# Designing a minibinder for a BlaI/MecI/CopY family regulator

The target is a bacterial transcriptional regulator of the BlaI/MecI/CopY family.

Target sequence: MSTTKSIKPTESELEILQVLWEKGTASVREVHEQLLKVKDAGYTTTLKLMQIMFEKGLVKRDDSIKTHIYQAAVSREKHKNICWVK

Starting binder: SKSFKELIEERARELIRGRVPPSVEEKLYEVMVIMSGLPEEEMKEGIERHVKEMKKYSPETVERFREAMEELIEFKRRLAELMAQ

Folding the sequences together gives this model.
């Protein structure tokens, strides 16, 4: 098993990871728009969660342009193989 | 010494404390801190997006939140300029 972050994602974090796995990269706005297709999601709630996910190492963030761009830190395949800890 | 983030968070508290009903003060402070982590253009967009979600708040509370956020943006810009010198 490769060296990865070991914190288990919550259900809401997994929903965001699934969006990022499908899109490759996305801004908070783009993630929020996708979540709105299937549930009532708040913009600032989505923003907060993605910031927390960055701090926890579940996502990477590109700060080099005027919009923060996120991607999942590990692939969908690696996620299935991770030994999670609390 | 205080970090850039700590100074921004302290200013956000100052800008909202006592200016909105006590029942929502902590929530709006948290929103301000969350938004302060964005680039300035995204902070401006975030204000408008969050305001649209504030349908249950009085117009006065919404306006005070908007004003607090606008002042926070200006403070963050000035602080970044000072720290870059």
């Amino acid at each position: 098993m490769s060296t990865t972050k070991s914190i288990k994602p919550t259900e809401s974090e997994l929903e965001i990871l699934q969006v990022l796995w499908e899109k490759g990269t996305a801004s908070v706005r783009e993630v929020h728009e996708q979540l709105l297709k299937v549930k009532d999601a708040g913009y600032t709630t989505t923003l907060k969660l993605m910031q927390i996910m960055f701090e926890k190492g579940l996502v990477k963030r590109d700060d080099s342009i005027k919009t923060h761009i996120y991607q999942a830190a590990v692939s969908r395949e690696k996620h299935k193989n991770i030994c999670w800890v609390k | 010494s205080k970090s850039f983030k700590e100074l921004i968070e302290e200013r956000a508290r100052e800008l909202i404390r006592g200016r909105v009903p006590p029942s929502v003060e902590e929530k709006l402070y948290e929103v301000m801190v969350i938004m302060s982590g964005l680039p300035e253009e995204e902070m401006k967009e975030g204000i408008e997006r969050h305001v649209k979600e504030m349908k249950k708040y009085s117009p006065e509370t919404v306006e005070r939140f908007r004003e607090a956020m606008e002042e926070l943006i200006e403070f963050k810009r000035r602080l970044a300029e000072l720290m870059a010198q």

All structures and binding changes here are computer predictions, not laboratory measurements.

## 1. E45L

Problem: The binder's Glu45, in helix 3, forms a salt bridge with the target's Arg29. Is the E45L mutant's predicted binding stronger or weaker?

Solution: Weaker, and the starting design remains the incumbent. No reliable pose emerges, so the loss of charge cannot be separated from a poor fit of leucine itself.

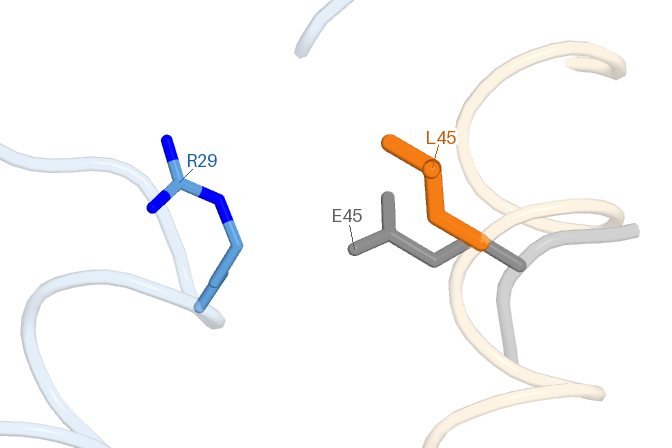
E45L beside the target's Arg29, with the old side chain gray, the new one orange and target residues blue. Here and below, any dashes link polar atoms that lie close in one sampled model; the text goes by what most predictions agree on, which may be fewer bonds.

## 2. L38Y

Problem: Consider L38Y, at a binder loop leucine resting against the target's Leu47. Does it raise, lower or preserve predicted binding?

Solution: It lowers it sharply, and the incumbent stays. The mutant cannot be placed with confidence; tyrosine's ring may be too large here.

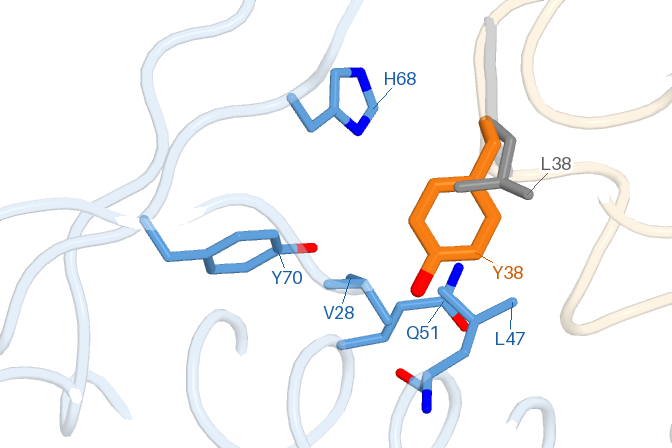
L38Y laid onto the earlier pose, near the target's Leu47, Gln51 and His68.

## 3. V31N

Problem: Val31, in the binder's helix 2, touches the target's Thr44. True or false: V31N changes predicted binding very little.

Solution: False; it improves, and this mutant becomes the incumbent. Asn31 touches the same residue, so the contacts leave the gain unexplained, though an amide may suit threonine's hydroxyl better than valine does.

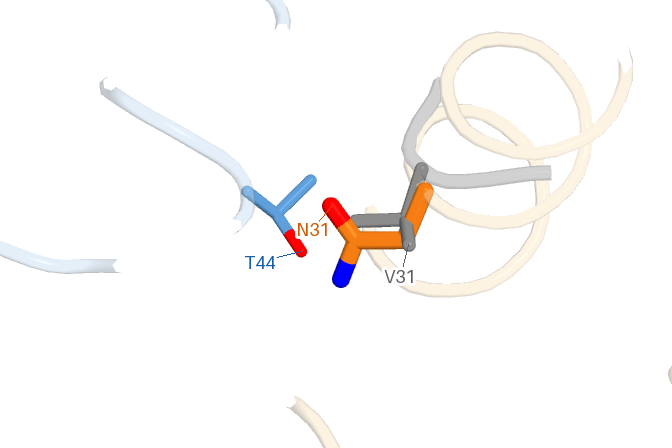
V31N beside the target's Thr44.

## 4. E45L

Problem: With Asn31 in place, the binder's Glu45 only grazes the target's Arg29. Say whether E45L now raises predicted binding.

Solution: It doesn't; it lowers it greatly and is dropped. Again there is no trustworthy pose. With so little contact to lose, leucine itself may be the trouble.

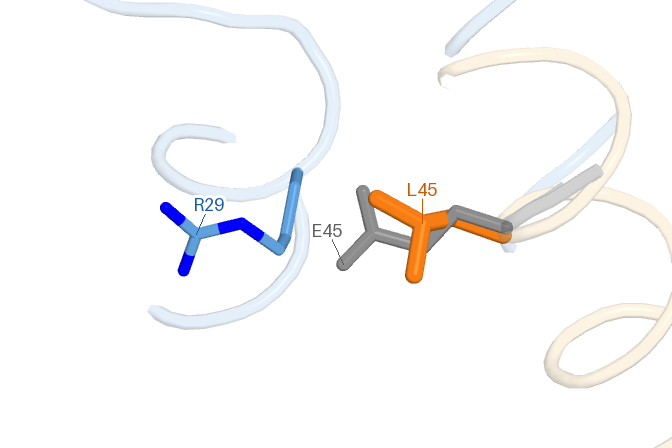
E45L near the target's Arg29.

## 5. E42W

Problem: Glu42, in the binder's helix 3, lies against the target's Thr67 and hydrogen-bonds to the backbone of its His68. What would you expect E42W to do to binding, if anything?

Solution: Probably weaken it greatly, so Glu42 stays. The pose is uncertain, but tryptophan is bulky and cannot accept a hydrogen bond as a carboxylate does.

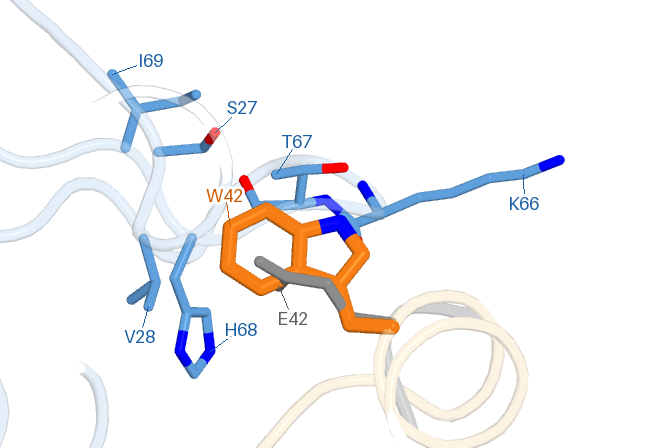
E42W laid onto the earlier pose, near the target's Lys66, Thr67 and His68.

## 6. I34T

Problem: Ile34, in the binder's helix 2, contacts the target's Thr44, Leu47 and Lys48, while its backbone hydrogen-bonds to Gln51. Does I34T sacrifice predicted binding strength?

Solution: No, strength improves, giving a new incumbent. Thr34 keeps all those contacts. A smaller, more polar side chain may suit this partly polar patch.

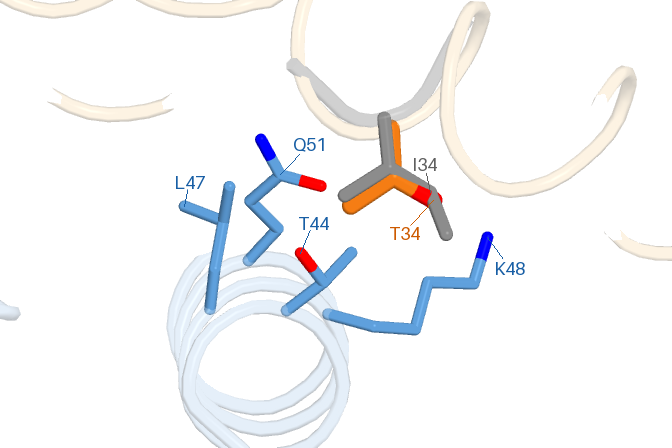
I34T among the target's Thr44, Leu47, Lys48 and Gln51.

## 7. T34V

Problem: The binder's Thr34 meets the target's Thr44, Leu47, Lys48 and Gln51. Pick the word for the T34V mutant's modelled binding: stronger or weaker?

Solution: Weaker, so Thr34 stays. The contacts are unchanged. Valine has nearly threonine's shape but lacks its hydroxyl, suggesting that polarity matters here.

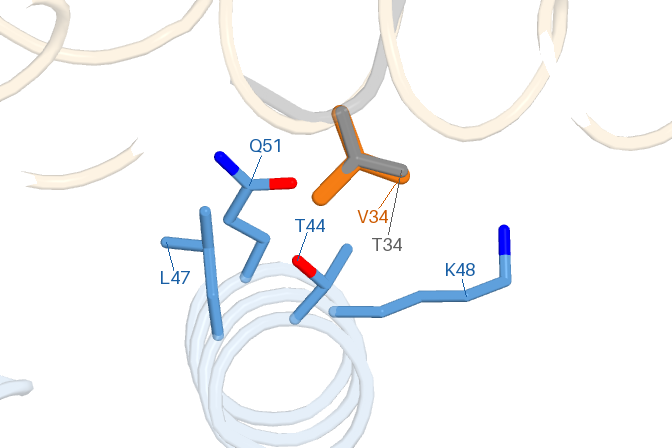
T34V among the target's Thr44, Leu47, Lys48 and Gln51.

## 8. K56S

Problem: Consider K56S, at a binder loop lysine with no consistent target contact. Does it raise, lower or preserve computed binding?

Solution: It preserves it, and the incumbent stands. Ser56 is also out of contact. A salt bridge appears between the binder's Glu45 and the target's Arg29, without evident benefit.

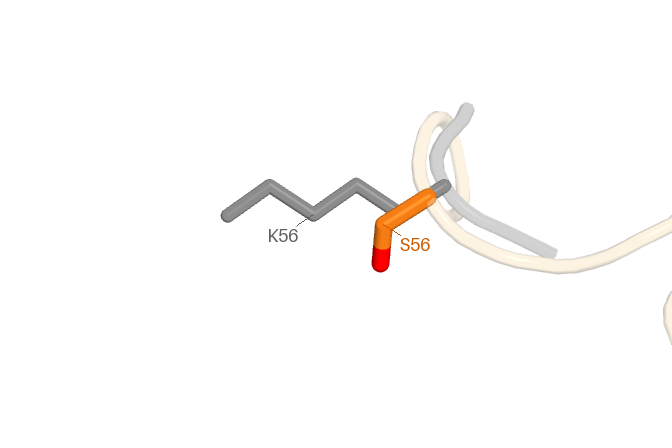
K56S, with no target residue close enough to draw.

## 9. R49I

Problem: Arg49, in the binder's helix 3, touches the target's Tyr43 and like-charged Arg29, and forms a salt bridge with its Glu33. True or false: R49I barely alters predicted binding.

Solution: False; it improves greatly, and the mutant takes over as incumbent. Ile49 still meets Arg29 and Tyr43, and relief of charge repulsion probably outweighs the lost bridge. The binder's Glu45 now pairs with Arg29. At the target's Thr44, the binder gains an Asn31 hydrogen bond and a Met35 contact, while losing the Thr34 contact and the His50 hydrogen bond.

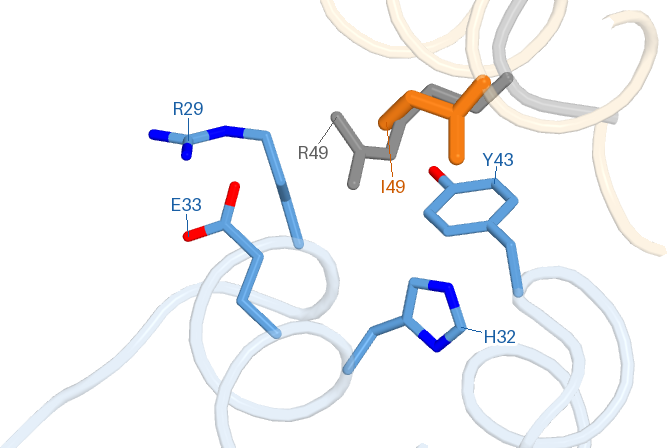
R49I among the target's Arg29, His32, Glu33 and Tyr43.

## 10. E42H

Problem: The binder's Glu42 still touches the target's Thr67 and bonds to the His68 backbone. Say whether E42H raises predicted binding.

Solution: It doesn't; it lowers it steeply, so Glu42 stays. His42 hydrogen-bonds to Thr67 instead, and the binder's Glu41 leaves the target's Lys66. Both replacements tried at position 42 point to the value of glutamate's bond to the target backbone.

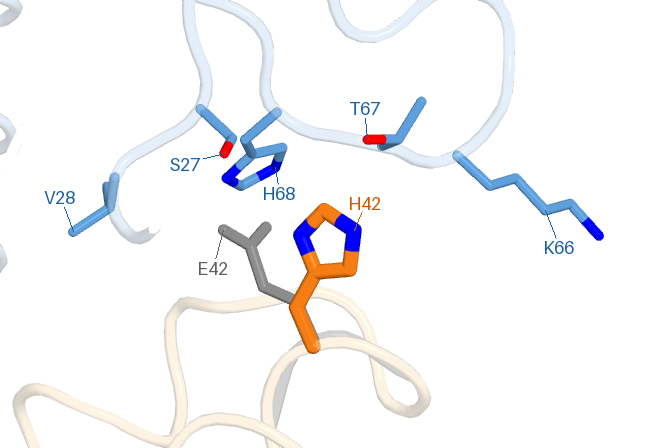
E42H near the target's Lys66, Thr67 and His68.

## 11. E45L

Problem: The binder's Glu45 now lies against the target's Arg29 in a salt bridge. What would you expect of E45L in this setting?

Solution: Probably weaker binding, so the incumbent holds. Leu45 finds no steady partner, and the binder's Asn31 stops packing against the target's Thr44. A greasy side chain left unpaired near a charge may be unfavorable.

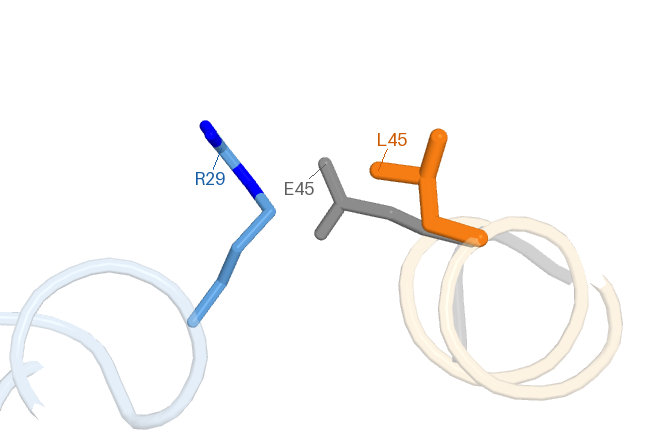
E45L beside the target's Arg29.

## 12. I49W

Problem: The binder's Ile49 rests on the target's Arg29 and Tyr43. Does I49W sacrifice modelled binding strength?

Solution: Yes, a great deal, and Ile49 stays. Trp49 additionally reaches the target's His32, Glu33 and Leu36. At the target's Thr44, however, the binder loses Asn31's hydrogen bond and the Met35 and His50 contacts, regaining only Thr34's. The large ring seems to shift the binder out of its better position.

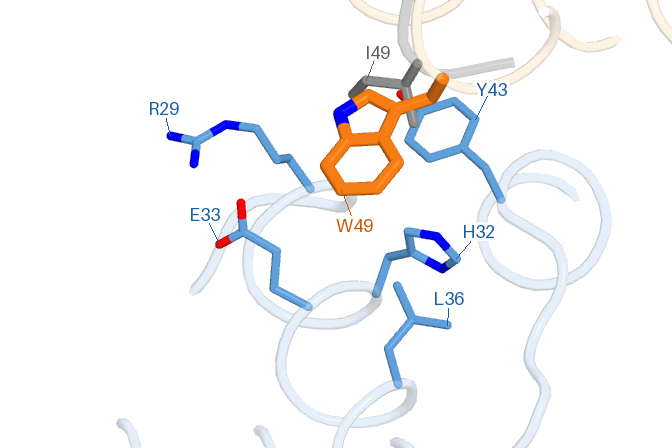
I49W among the target's Arg29, His32, Glu33, Leu36 and Tyr43.

## 13. E41K

Problem: Glu41, in the binder's helix 3, touches the target's Lys66. Is the E41K mutant predicted to bind more strongly or more weakly?

Solution: Neither; about equally, so the incumbent stays. Lys41 keeps the contact, which suggests that charge matters little here.

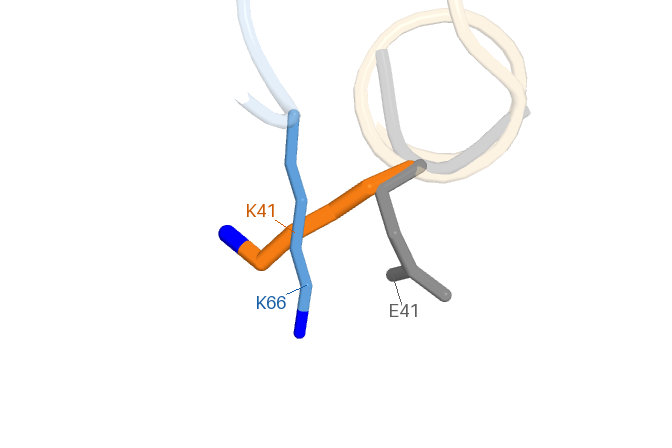
E41K beside the target's Lys66.

## 14. E45S

Problem: Consider E45S, at the binder glutamate paired with the target's Arg29. Does it raise, lower or preserve predicted binding?

Solution: It preserves it, and the incumbent is unchanged. Ser45 makes no steady contact, so the salt bridge looks dispensable. The earlier losses more likely reflect leucine's hydrophobicity or shape.

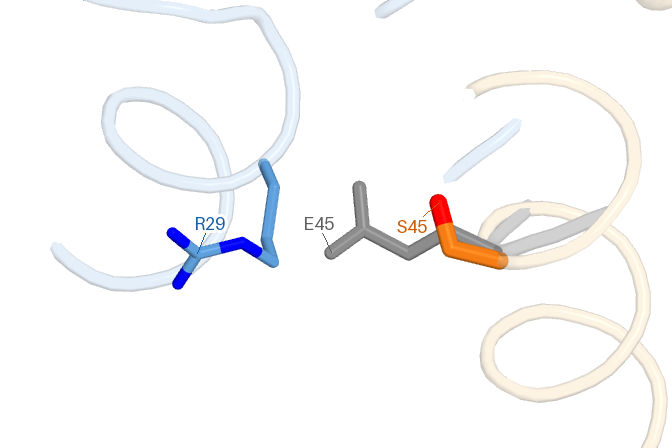
E45S beside the target's Arg29.

## 15. T34S

Problem: The binder's Thr34 touches the target's Leu47 and Lys48, and its backbone bonds to Gln51. True or false: T34S changes computed binding very little.

Solution: True, and Thr34 stays. Ser34 loses only the Lys48 contact, while the binder's Met35 moves from the target's Thr44 to Tyr43. The hydroxyl seems to matter more than the methyl group.

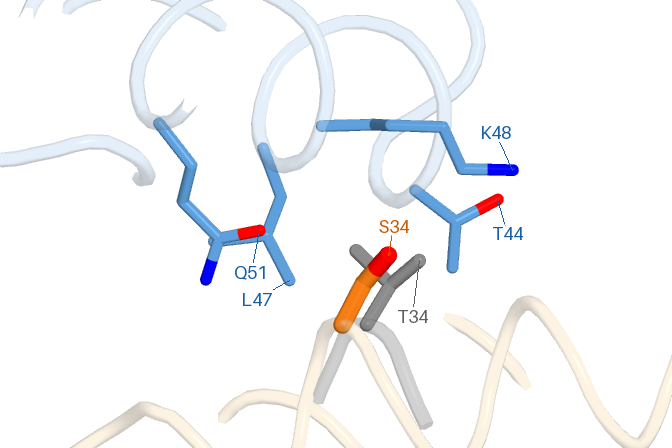
T34S among the target's Thr44, Leu47, Lys48 and Gln51.

## 16. L38S

Problem: The binder's Leu38 leans on the target's Leu47. Say whether L38S raises predicted binding.

Solution: It doesn't; binding is flat, and Leu38 stays. Ser38 merely brushes the target's Leu47, Gln51 and His68, and the binder's Glu42 loses its contact with the target's Thr67. This position apparently tolerates shrinking better than enlargement.

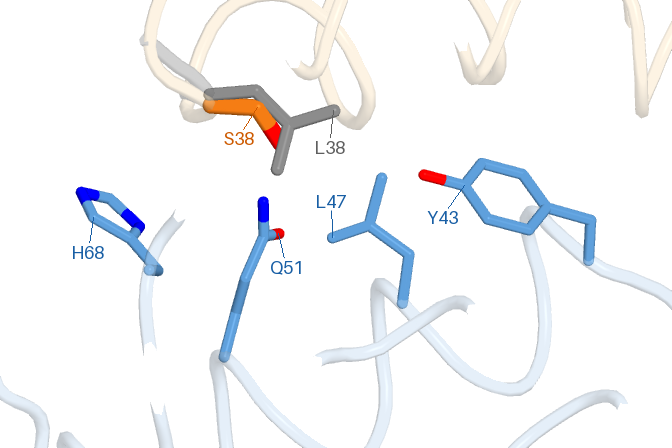
L38S near the target's Leu47, Gln51 and His68.

## 17. G46P

Problem: Gly46, in the binder's helix 3, lightly touches the target's Tyr43. What would you expect G46P to do to binding?

Solution: Probably weaken it greatly, so Gly46 stays. Pro46 presses on Tyr43. The binder loses Asn31's hydrogen bond and Met35's contact with the target's Thr44, plus Pro39's contact with the target's Lys66; new contacts from its Thr34 and Glu42 do not compensate. Proline may both crowd the interface and distort the helix.

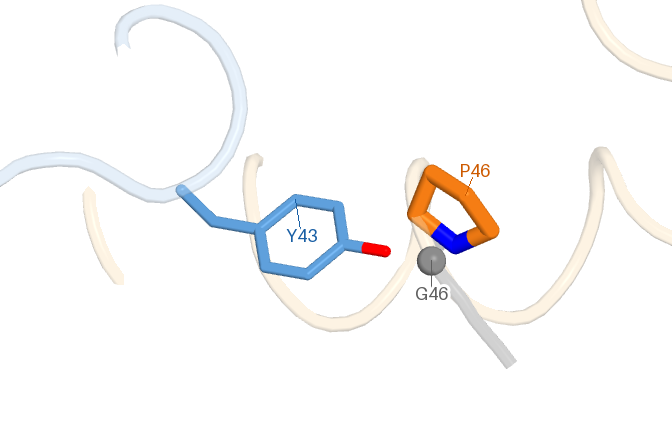
G46P beside the target's Tyr43.

## 18. E41T

Problem: The binder's Glu41 lies against the target's Lys66. Does E41T sacrifice predicted binding strength?

Solution: No, strength is preserved, and the incumbent remains. Thr41 also touches Lys66, so this contact appears to need neither charge nor length.

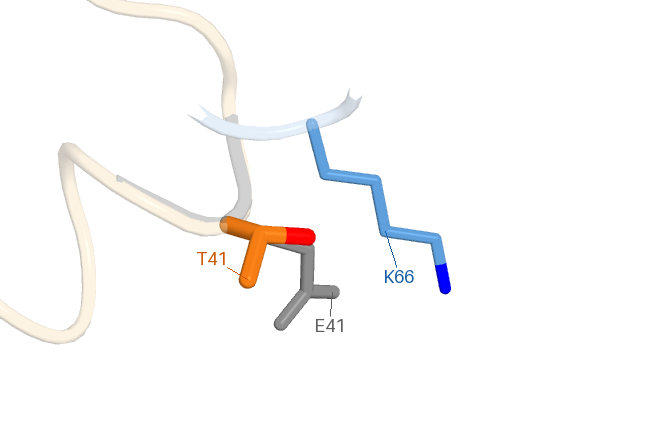
E41T beside the target's Lys66.

## 19. G46V

Problem: The binder's Gly46 just skims the target's Tyr43. Is the G46V mutant's modelled binding stronger or weaker?

Solution: Much weaker, so Gly46 stays. Val46 meets Tyr43, and the binder's Ile49 loses the target's Arg29. As with proline, Asn31's hydrogen bond and Met35's contact with the target's Thr44 give way to a Thr34 contact. The shared pattern suggests too little room for either side chain.

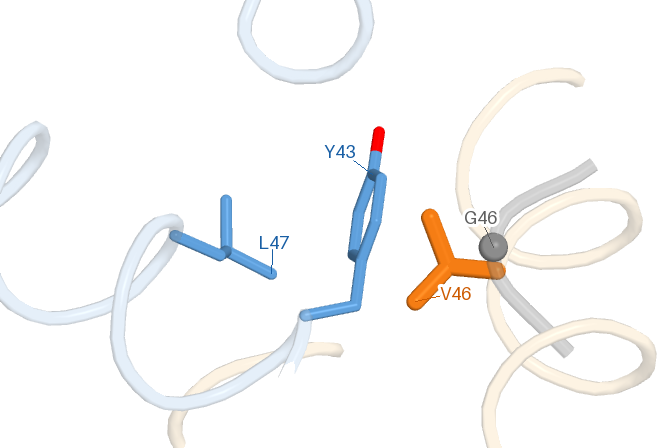
G46V near the target's Tyr43 and Leu47.

## What the predictions favor

The best design carries V31N, I34T and R49I. It has a confidently modelled interface and is predicted to bind far better than the start.

Final binder: SKSFKELIEERARELIRGRVPPSVEEKLYENMVTMSGLPEEEMKEGIEIHVKEMKKYSPETVERFREAMEELIEFKRRLAELMAQ

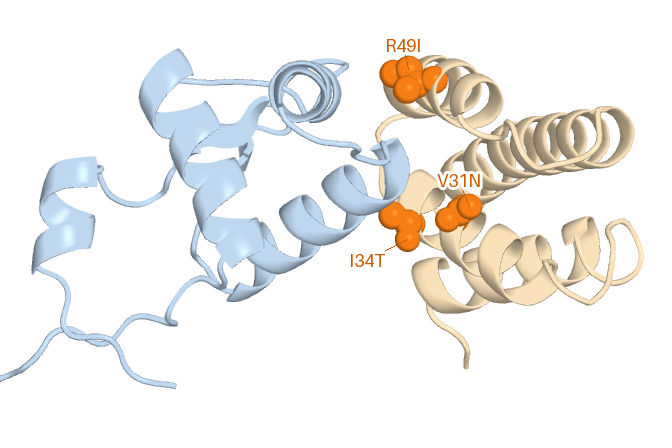
The final complex, with the target pale blue, the binder pale orange and the changed side chains as orange spheres.

Along the target's helical stretch from Thr44 to Gln51, the predictions favor small polar binder residues: asparagine at 31, and threonine or serine at 34. Against the target's Arg29 and Tyr43, they favor a moderate, uncharged side chain at 49, such as isoleucine, and glycine at 46. Glutamate is preferred at 42, where it bonds to the backbone of the target's His68. The binder's Met35, Pro39, His50 and Glu53 also line the interface but are untested.

Binder positions 41 and 56 tolerate the swaps tried, and 38 and 45 accept serine. The predictions argue against aromatic rings at 38 and 42, arginine or tryptophan at 49, proline or valine at 46, leucine at 45, and valine or isoleucine at 31 or 34 where tried.